The surface this binder covers lies on an ABM domain-containing protein from Actinomycetes, where helices and a short loop present aromatic and aliphatic side chains bordered by charged ones. The binder is a nanobody of 118 residues, numbered sequentially along its chain. Plausible as they may look, all the structures and binding effects here are computed predictions, not measurements.

Target: MTTLHIDNTVHDYDSWKEAFDRYESFRKERGVRSYRIARDAADPQRVFVDLDFDDAGAATEFRGALEKIWATPLSQSQMIGHGAPMLLDVVVSRTL

Starting nanobody: QVQLVESGGGLVQAGGSLRLSCVVSGSISKYGLMGWYRQAPGKQRELVAAILDDGFANYVDSVKGRFTISKDNAKKTVYLQMNSLKPEDTADYFCNLEDFSSDEPSVWGQGTQVTVSS

This is the structural model for those sequences.
């Protein structure tokens, strides 16, 4: 499993989440199997997204699409900033 | 290969209206963003309005309430209805297509001139 890890800082979470939700069909079509959204408890404007893929190639292609979306003026108006997206190879996952 | 052809520009008095059209030829993905941009002499090109495939639209503040972006999927056409035009709206207006499902660069039309006289 490959996870695309996304680290965003947003102006307003609810506005950002509304925009995020508009791409749900795109995420599904491009091979996202599951995802998690978390906010930093100490800084709720900092929003982390993990997108899970079965295929590392699909994750790489999605990173390219994400960077294209981020380059649009529409996306730039909703975000204060973002870190570089990280491709993570998940080597251990456990539920205790 | 996708091509964009704008039309509908012209000379109009302040307070007047124009409707720009952008006809799309070729195949496009349903995961795209179409938009109208403008460029006044000596200035950088700026976004005016954008529309997603599902019809969600966004506008820059200076045109909100005056301009409306819309599309007709059957005609493969995106429109910009410009009402209450002001001299500061004078610019070349360009149609743009961004396809998020493709690595291809964005596509631009040739532009159509809008001149608003006082």

At the outset, the binder's CDR1 loop lies against the target's Ser25, Phe26, Glu29 and Thr72. CDR2 meets Arg22 and Leu74, the framework rests on Pro73, and CDR3 runs past Lys68 toward Tyr23 and Ile69. Each round mutates the best design so far and is compared with it. Mutated residues always belong to the binder, and their contact partners to the target.

In the first round, do Tyr31Phe, Phe100Ser and Ser101Trp compromise binding? Tyr31 lies against Ser25, Phe26 and Glu29, hydrogen-bonding to the last. Phe100 nestles among Tyr23, Lys68, Ile69 and Thr72, and Ser101 makes a backbone hydrogen bond with Arg30.

Result: Yes, predicted binding is severely compromised, and no reliable pose emerges. Removing a ring from a largely nonpolar site is a plausible cause, though the three mutations cannot be separated.

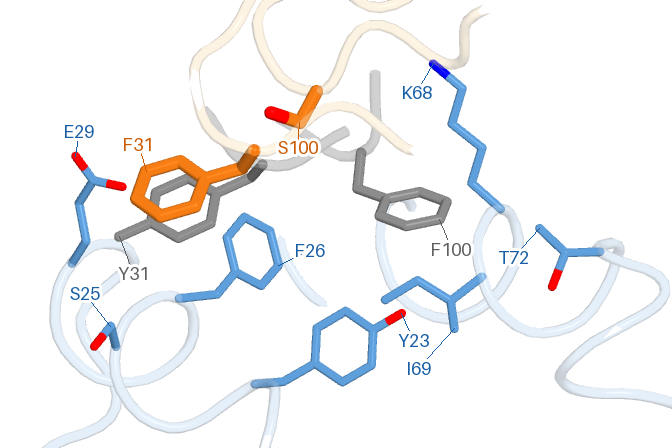
Phe100Ser and Tyr31Phe overlaid on the earlier pose near Tyr23, Phe26 and Lys68, with old side chains gray, new ones orange and target residues blue. Dashes in these pictures mark polar contacts in a single prediction; a bond that most other predictions lack is treated as absent in the text.

What consequence do Glu98Asp and Phe100Trp have for binding? Glu98 forms a salt bridge with Lys68, and Phe100 sits between that lysine and Tyr23, Ile69 and Thr72.

Result: Predicted binding becomes weaker, with the nanobody's placement uncertain. The shorter acid may struggle to reach the lysine, or the larger ring may not fit.

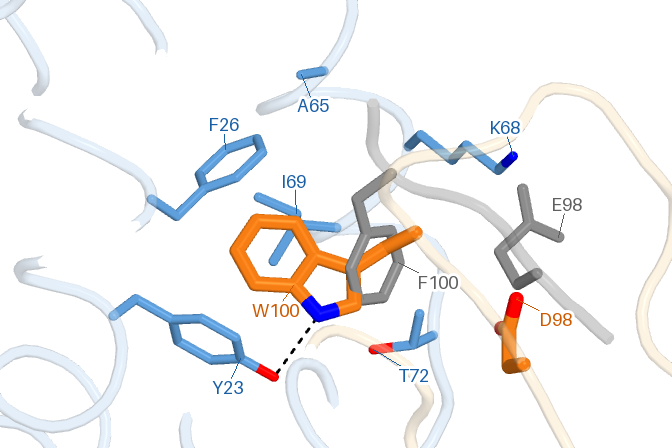
Phe100Trp and Glu98Asp near Tyr23, Lys68 and Ile69.

Would Phe100Tyr alone, adding a hydroxyl to the ring beside Tyr23 and Ile69, make a better or a worse binder?

Result: A worse binder is predicted, again without a trustworthy pose. Even this small addition has a cost, suggesting a site with little room or little tolerance for polar groups.

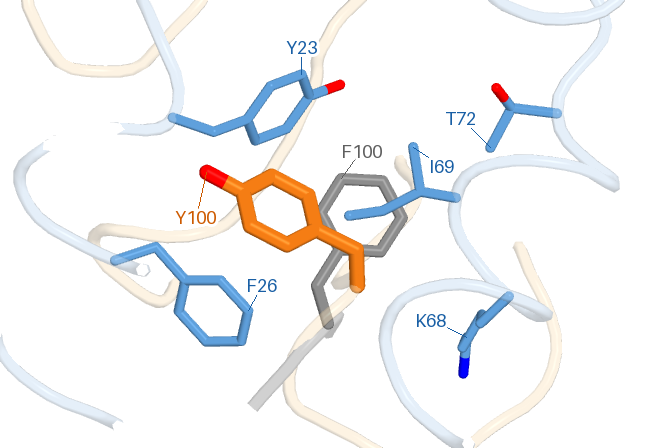
Phe100Tyr among Tyr23, Phe26, Lys68, Ile69 and Thr72.

What do Leu33Glu, Asn58Ile and Asp103Pro do to the strength of the complex? Leu33 touches Thr72, Asn58 touches Leu74, and Asp103 only grazes Lys68.

Result: They are predicted to strengthen it, and all three are carried forward. Glu33 and Ile58 each add Pro73 to the old contact, Pro103 still grazes Lys68, and the binder's Phe100 now also reaches Phe26. Fuller coverage of nonpolar surface may help, as might proline's stiffening of CDR3.

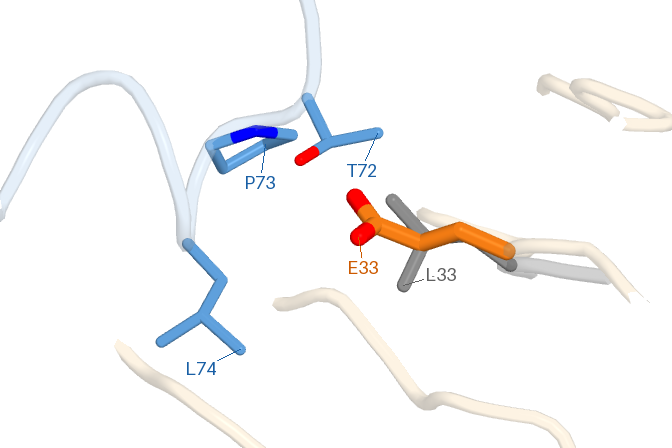
Leu33Glu beside Thr72, Pro73 and Leu74.

Does Tyr31Pro raise, lower or preserve binding? The tyrosine covers Ser25 and Phe26 and hydrogen-bonds to Glu29.

Result: It lowers predicted binding and leaves the pose unresolved. Proline offers no broad aromatic face, and its constrained backbone may also reshape CDR1.

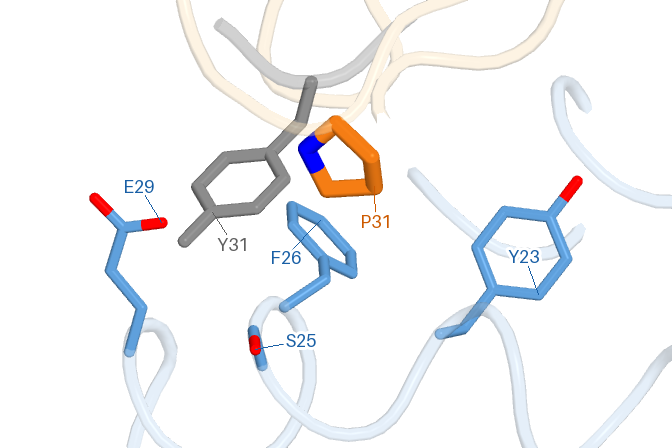
Tyr31Pro near Ser25, Phe26 and Glu29.

Tell me if Glu33Lys, Asp54Ser and Ser102Tyr compromise binding. Glu33 rests on Thr72 and Pro73, Asp54 forms a salt bridge with Arg22, and Ser102 has a backbone hydrogen bond with Lys68.

Result: Yes, the predicted loss is large, and the model finds no convincing arrangement. Reversing one charge, removing the arginine's partner and adding bulk to CDR3 could each contribute.

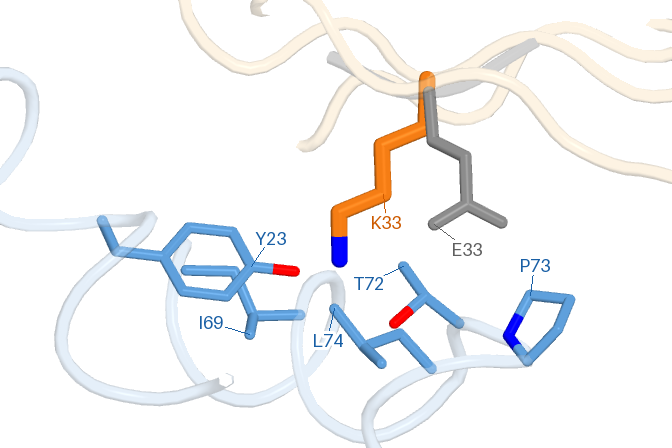
Glu33Lys overlaid on the earlier pose near Thr72, Pro73 and Leu74.

What follows from Asp54Asn, which keeps the shape of the side chain paired with Arg22 but removes its charge?

Result: Binding is predicted to weaken. Asn54 hardly reaches Arg22, and a new salt bridge between the binder's Lys30 and the target's Glu29 does not make up the loss. The negative charge appears to matter here.

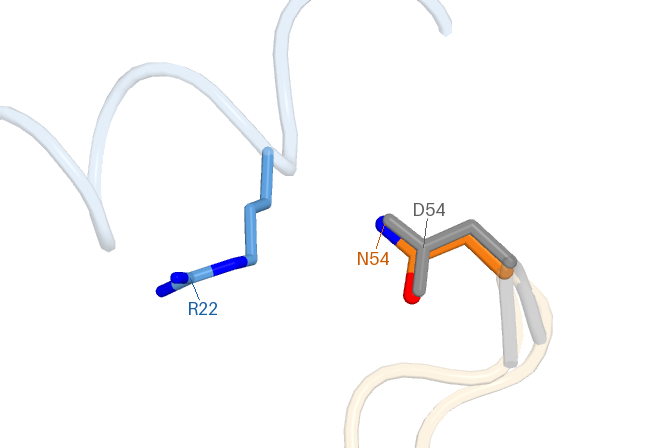
Asp54Asn beside Arg22.

Would Phe100Tyr, Ser102Val and Glu104Lys together give a better or a worse binder? Phe100 contacts Tyr23, Phe26, Lys68, Ile69 and Thr72, while Ser102 and Glu104 both make backbone hydrogen bonds with Lys68.

Result: A much worse binder is predicted, with no dependable pose. Phe100Tyr was already unfavorable alone, and a new lysine near Lys68 may add repulsion. We cannot judge the valine from this combination.

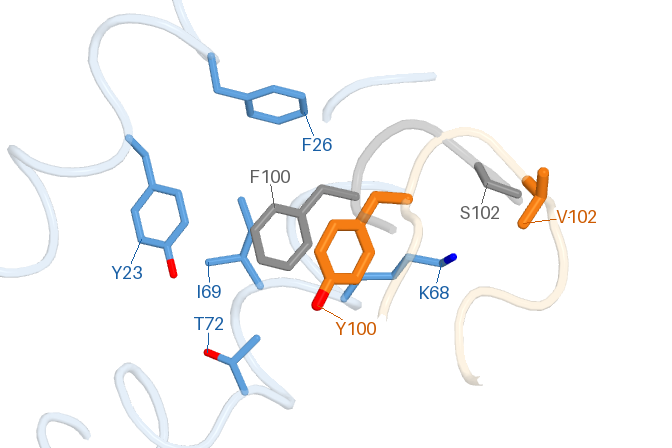
Phe100Tyr and Ser102Val overlaid on the earlier pose near Tyr23, Phe26 and Lys68.

How do Tyr31Phe, Glu33Gln and Ile58Asp affect the strength of the complex? Tyr31 covers Ser25 and Phe26 and bonds to Glu29, Glu33 meets Thr72 and Pro73, and Ile58 meets Pro73 and Leu74.

Result: Nothing notable changes in predicted strength, so the best design so far stands. Phe31 keeps the packing without the hydrogen bond, while Gln33 and Asp58 both lose Pro73. The binder's Leu52 leaves Arg22 and its Phe100 leaves Phe26, but its Lys30 pairs with Glu29. Gains and losses may cancel.

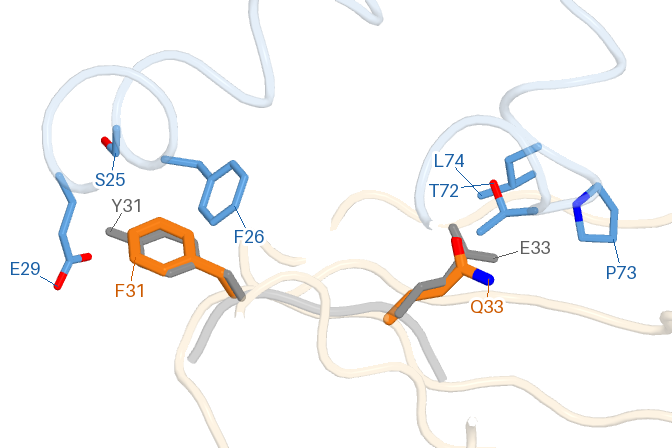
Tyr31Phe and Glu33Gln near Phe26, Glu29, Thr72 and Pro73.

Does Ile58Tyr, at the position lying over Pro73 and Leu74, raise, lower or preserve binding?

Result: It raises predicted binding and is kept. Tyr58 touches the same residues, and the binder's Leu52 loses contact with Arg22, so the contacts do not explain the gain. Aromatic rings often pack well against proline, which may apply here.

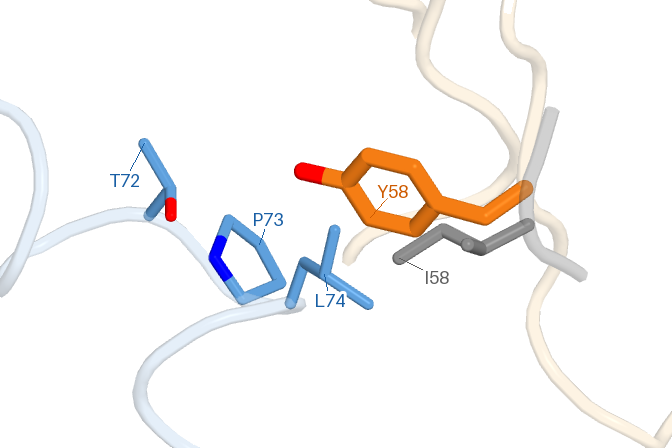
Ile58Tyr near Thr72, Pro73 and Leu74.

Is binding compromised by Phe100Glu? The ring being replaced is surrounded by Tyr23, Phe26, Lys68, Ile69 and Thr72.

Result: Yes, badly so in the prediction, which fails to settle on a pose. Although Lys68 is nearby, an acid would probably give up both aromatic packing and contact with water in this mostly nonpolar site.

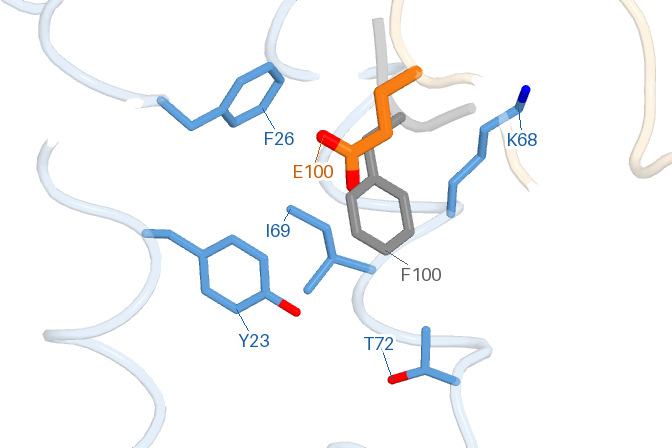
Phe100Glu overlaid on the earlier pose among Tyr23, Phe26, Lys68 and Ile69.

What consequence does Tyr31Leu have? In the best design so far, Tyr31 lies against Ser25, Phe26 and Glu29, now without a hydrogen bond.

Result: Modelled binding becomes weaker. Leu31 retains only Phe26, suggesting that a flat ring spans this stretch of helix better than a branched chain does.

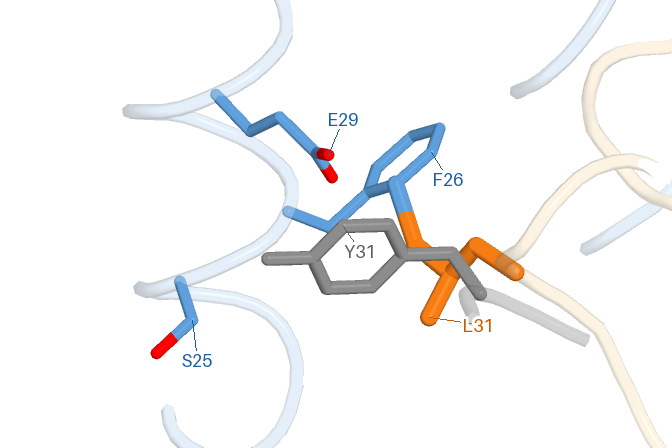
Tyr31Leu beside Ser25, Phe26 and Glu29.

Could you assess whether Tyr31His, Asp54Glu and Pro103Tyr make a better or a worse binder? Tyr31 spans Ser25, Phe26 and Glu29, whereas Asp54 currently just brushes Arg22, as Pro103 does Lys68.

Result: A far worse binder is expected. His31 keeps the packing and hydrogen-bonds to Glu29, Glu54 skims Ser25 instead of Arg22, and Tyr103 lightly touches Glu61 and Lys68. These modest shifts hardly explain so large a drop, though losing proline might loosen CDR3.

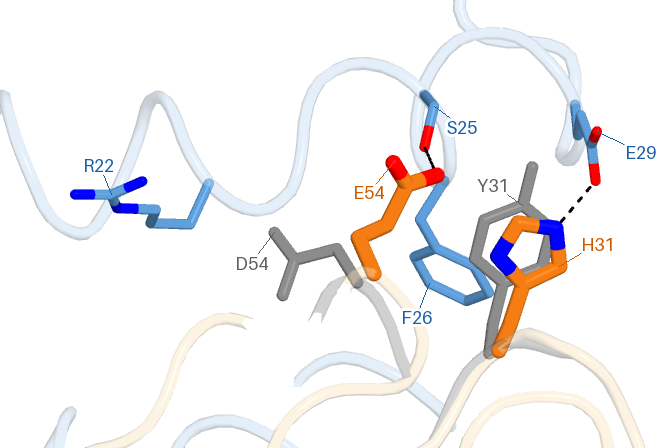
Tyr31His and Asp54Glu near Arg22, Ser25, Phe26 and Glu29.

What do Tyr31Phe and Ser102Val do to the complex? Tyr31 rests on Ser25, Phe26 and Glu29, and Ser102 makes its backbone hydrogen bond with Lys68.

Result: They strengthen it in the model, and both are carried forward. The contacts stay the same and reveal no cause. The tyrosine hydroxyl seems dispensable, and valine may favor a useful loop shape. Both mutations appeared earlier in unfavorable combinations, which shows how little a group's outcome says about each member.

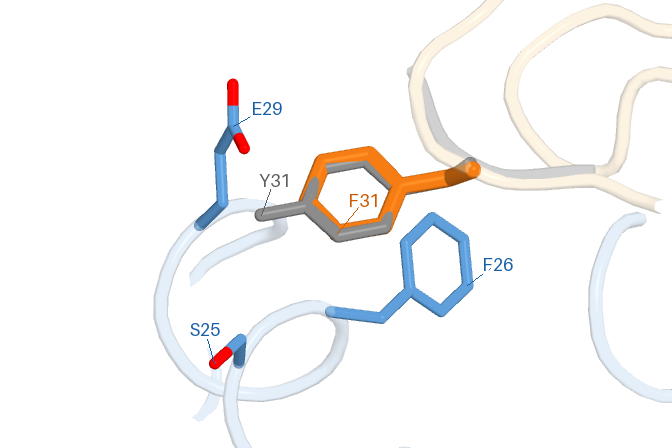
Tyr31Phe against Ser25, Phe26 and Glu29.

Do Gly32Tyr, Phe56Trp and Tyr58Ile raise, lower or preserve binding? Gly32 has no steady target contact, Phe56 touches Arg22 and Leu74, and Tyr58 covers Pro73 and Leu74.

Result: They raise predicted binding, and all are adopted. Trp56 extends to Ala19, Ile58 keeps the tyrosine's partners, and Tyr32 still makes no lasting contact. The binder's Glu33 now hydrogen-bonds to Thr72 and the backbone of Leu74, and also lies against that leucine. The broader ring and these bonds could explain the gain, but no single mutation can take the credit.

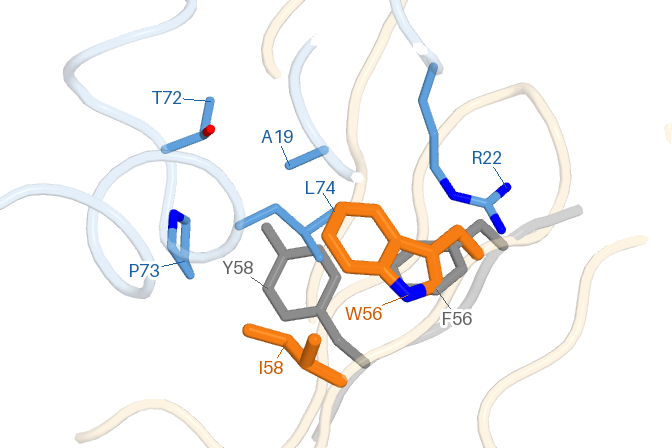
Phe56Trp and Tyr58Ile near Ala19, Arg22, Pro73 and Leu74.

Tell me whether Leu52Val and Pro103Lys compromise binding. Leu52 now fits against Arg22, Tyr23 and Leu74, while Pro103 glances off Lys68.

Result: Yes, predicted binding falls sharply. Val52 manages only a faint contact with Leu74, Lys103 brushes Glu61 and Lys68, and the binder's Glu33 loses its bond to the Leu74 backbone. Valine may be too short to fill the space, and the proline may be missed too.

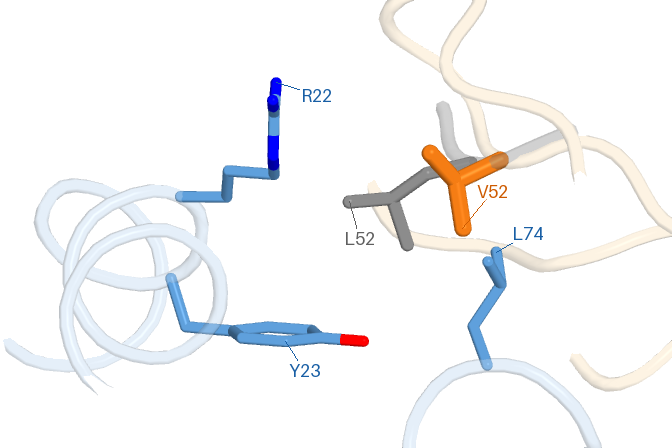
Leu52Val near Arg22, Tyr23 and Leu74.

What consequence do Trp56Phe, Ser101Asp and Pro103Val have? Trp56 covers Ala19, Arg22 and Leu74. Ser101 only lightly touches Phe26 and Arg30, and Pro103 grazes Lys68.

Result: Computed binding becomes much weaker. Phe56 holds only Arg22, Val103 has no steady contact, and Asp101 gains a backbone hydrogen bond with Lys68. Elsewhere in the binder, Glu33 lets go of Leu74 and Leu52 of Tyr23. The smaller ring may loosen this whole cluster, though the CDR3 mutations could share the blame.

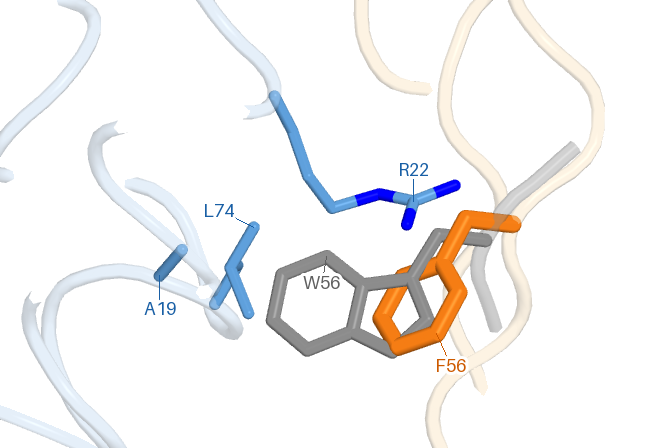
Trp56Phe near Ala19, Arg22 and Leu74.

Would Phe31Leu, Phe100His and Pro103Ala yield a better or a worse binder? Phe31 spans Ser25, Phe26 and Glu29, Phe100 sits among Tyr23, Phe26, Lys68, Ile69 and Thr72, and Pro103 is at the fringe of Lys68.

Result: A far worse one is predicted, and it cannot be placed with confidence. Leucine at 31 was unfavorable before, and histidine is smaller and more polar than phenylalanine, so poorer packing around Phe26 is a reasonable suspicion.

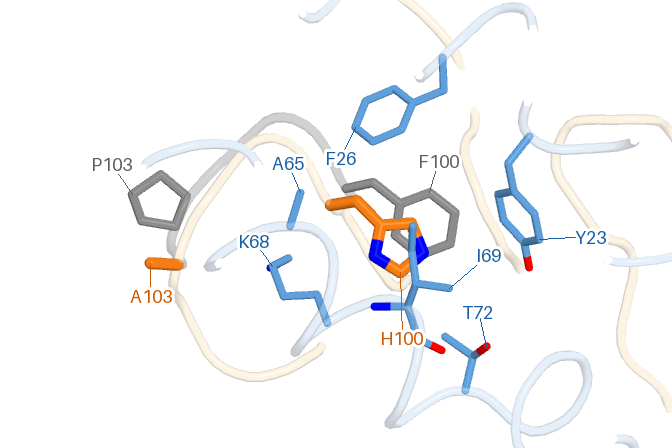
Phe100His and Pro103Ala overlaid on the earlier pose near Tyr23, Phe26 and Lys68.

What does Val102Leu do to the strength of the complex? Val102 engages Lys68 through a backbone hydrogen bond.

Result: It greatly weakens the complex in the prediction. Leu102 keeps that bond, so the contacts offer no explanation. Serine and valine were both accommodated, and a longer side chain may disturb the loop's shape.

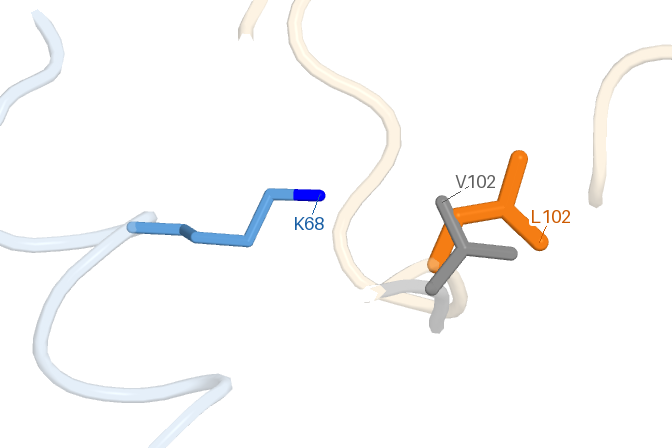
Val102Leu beside Lys68.

The best design overall comes from round fifteen. It differs from the start by Tyr31Phe, Gly32Tyr, Leu33Glu, Phe56Trp, Asn58Ile, Ser102Val and Asp103Pro, and is predicted to bind far better, with a confidently modelled interface.

Final nanobody: QVQLVESGGGLVQAGGSLRLSCVVSGSISKFYEMGWYRQAPGKQRELVAAILDDGWAIYVDSVKGRFTISKDNAKKTVYLQMNSLKPEDTADYFCNLEDFSVPEPSVWGQGTQVTVSS

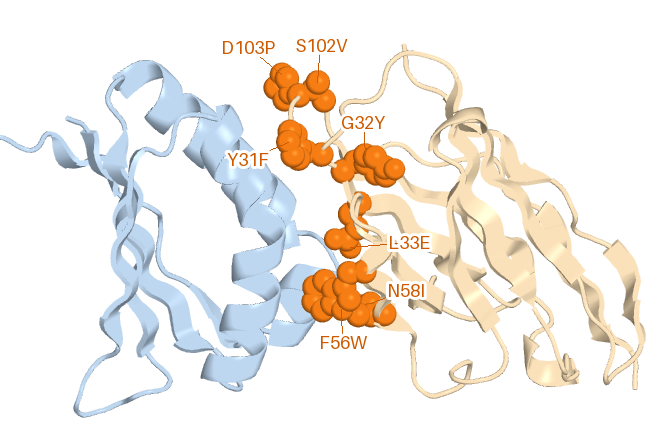
The whole final complex, with the target pale blue, the binder pale orange and the side chains that differ from the start as orange spheres.

So what does this target want from a binder? The predictions favor phenylalanine at binder position 100, among the target's Tyr23, Phe26, Lys68, Ile69 and Thr72; every variant replacing it fared worse. They favor phenylalanine or tyrosine at 31, across Ser25, Phe26 and Glu29. Around Ala19, Arg22, Pro73 and Leu74, they favor substantial nonpolar side chains: leucine at 52, tryptophan at 56, and isoleucine or tyrosine at 58.

Polar contacts frame this packing in the final model. The binder's Asp54 pairs with Arg22, Lys30 with Glu29 and Glu98 with Lys68, while Glu33 bonds to Thr72 and the Leu74 backbone. CDR3 also holds Lys68 through backbone hydrogen bonds at 99, 102 and 104, and does best with a compact valine at 102 and proline at 103, though that proline was never tested alone.

The predictions argue against added polarity at 100, proline or leucine at 31, neutralizing Asp54, and lengthening Val102. On less direct evidence from combined mutations, they also discourage shrinking 52 or 56 and placing lysine at 33 or 104.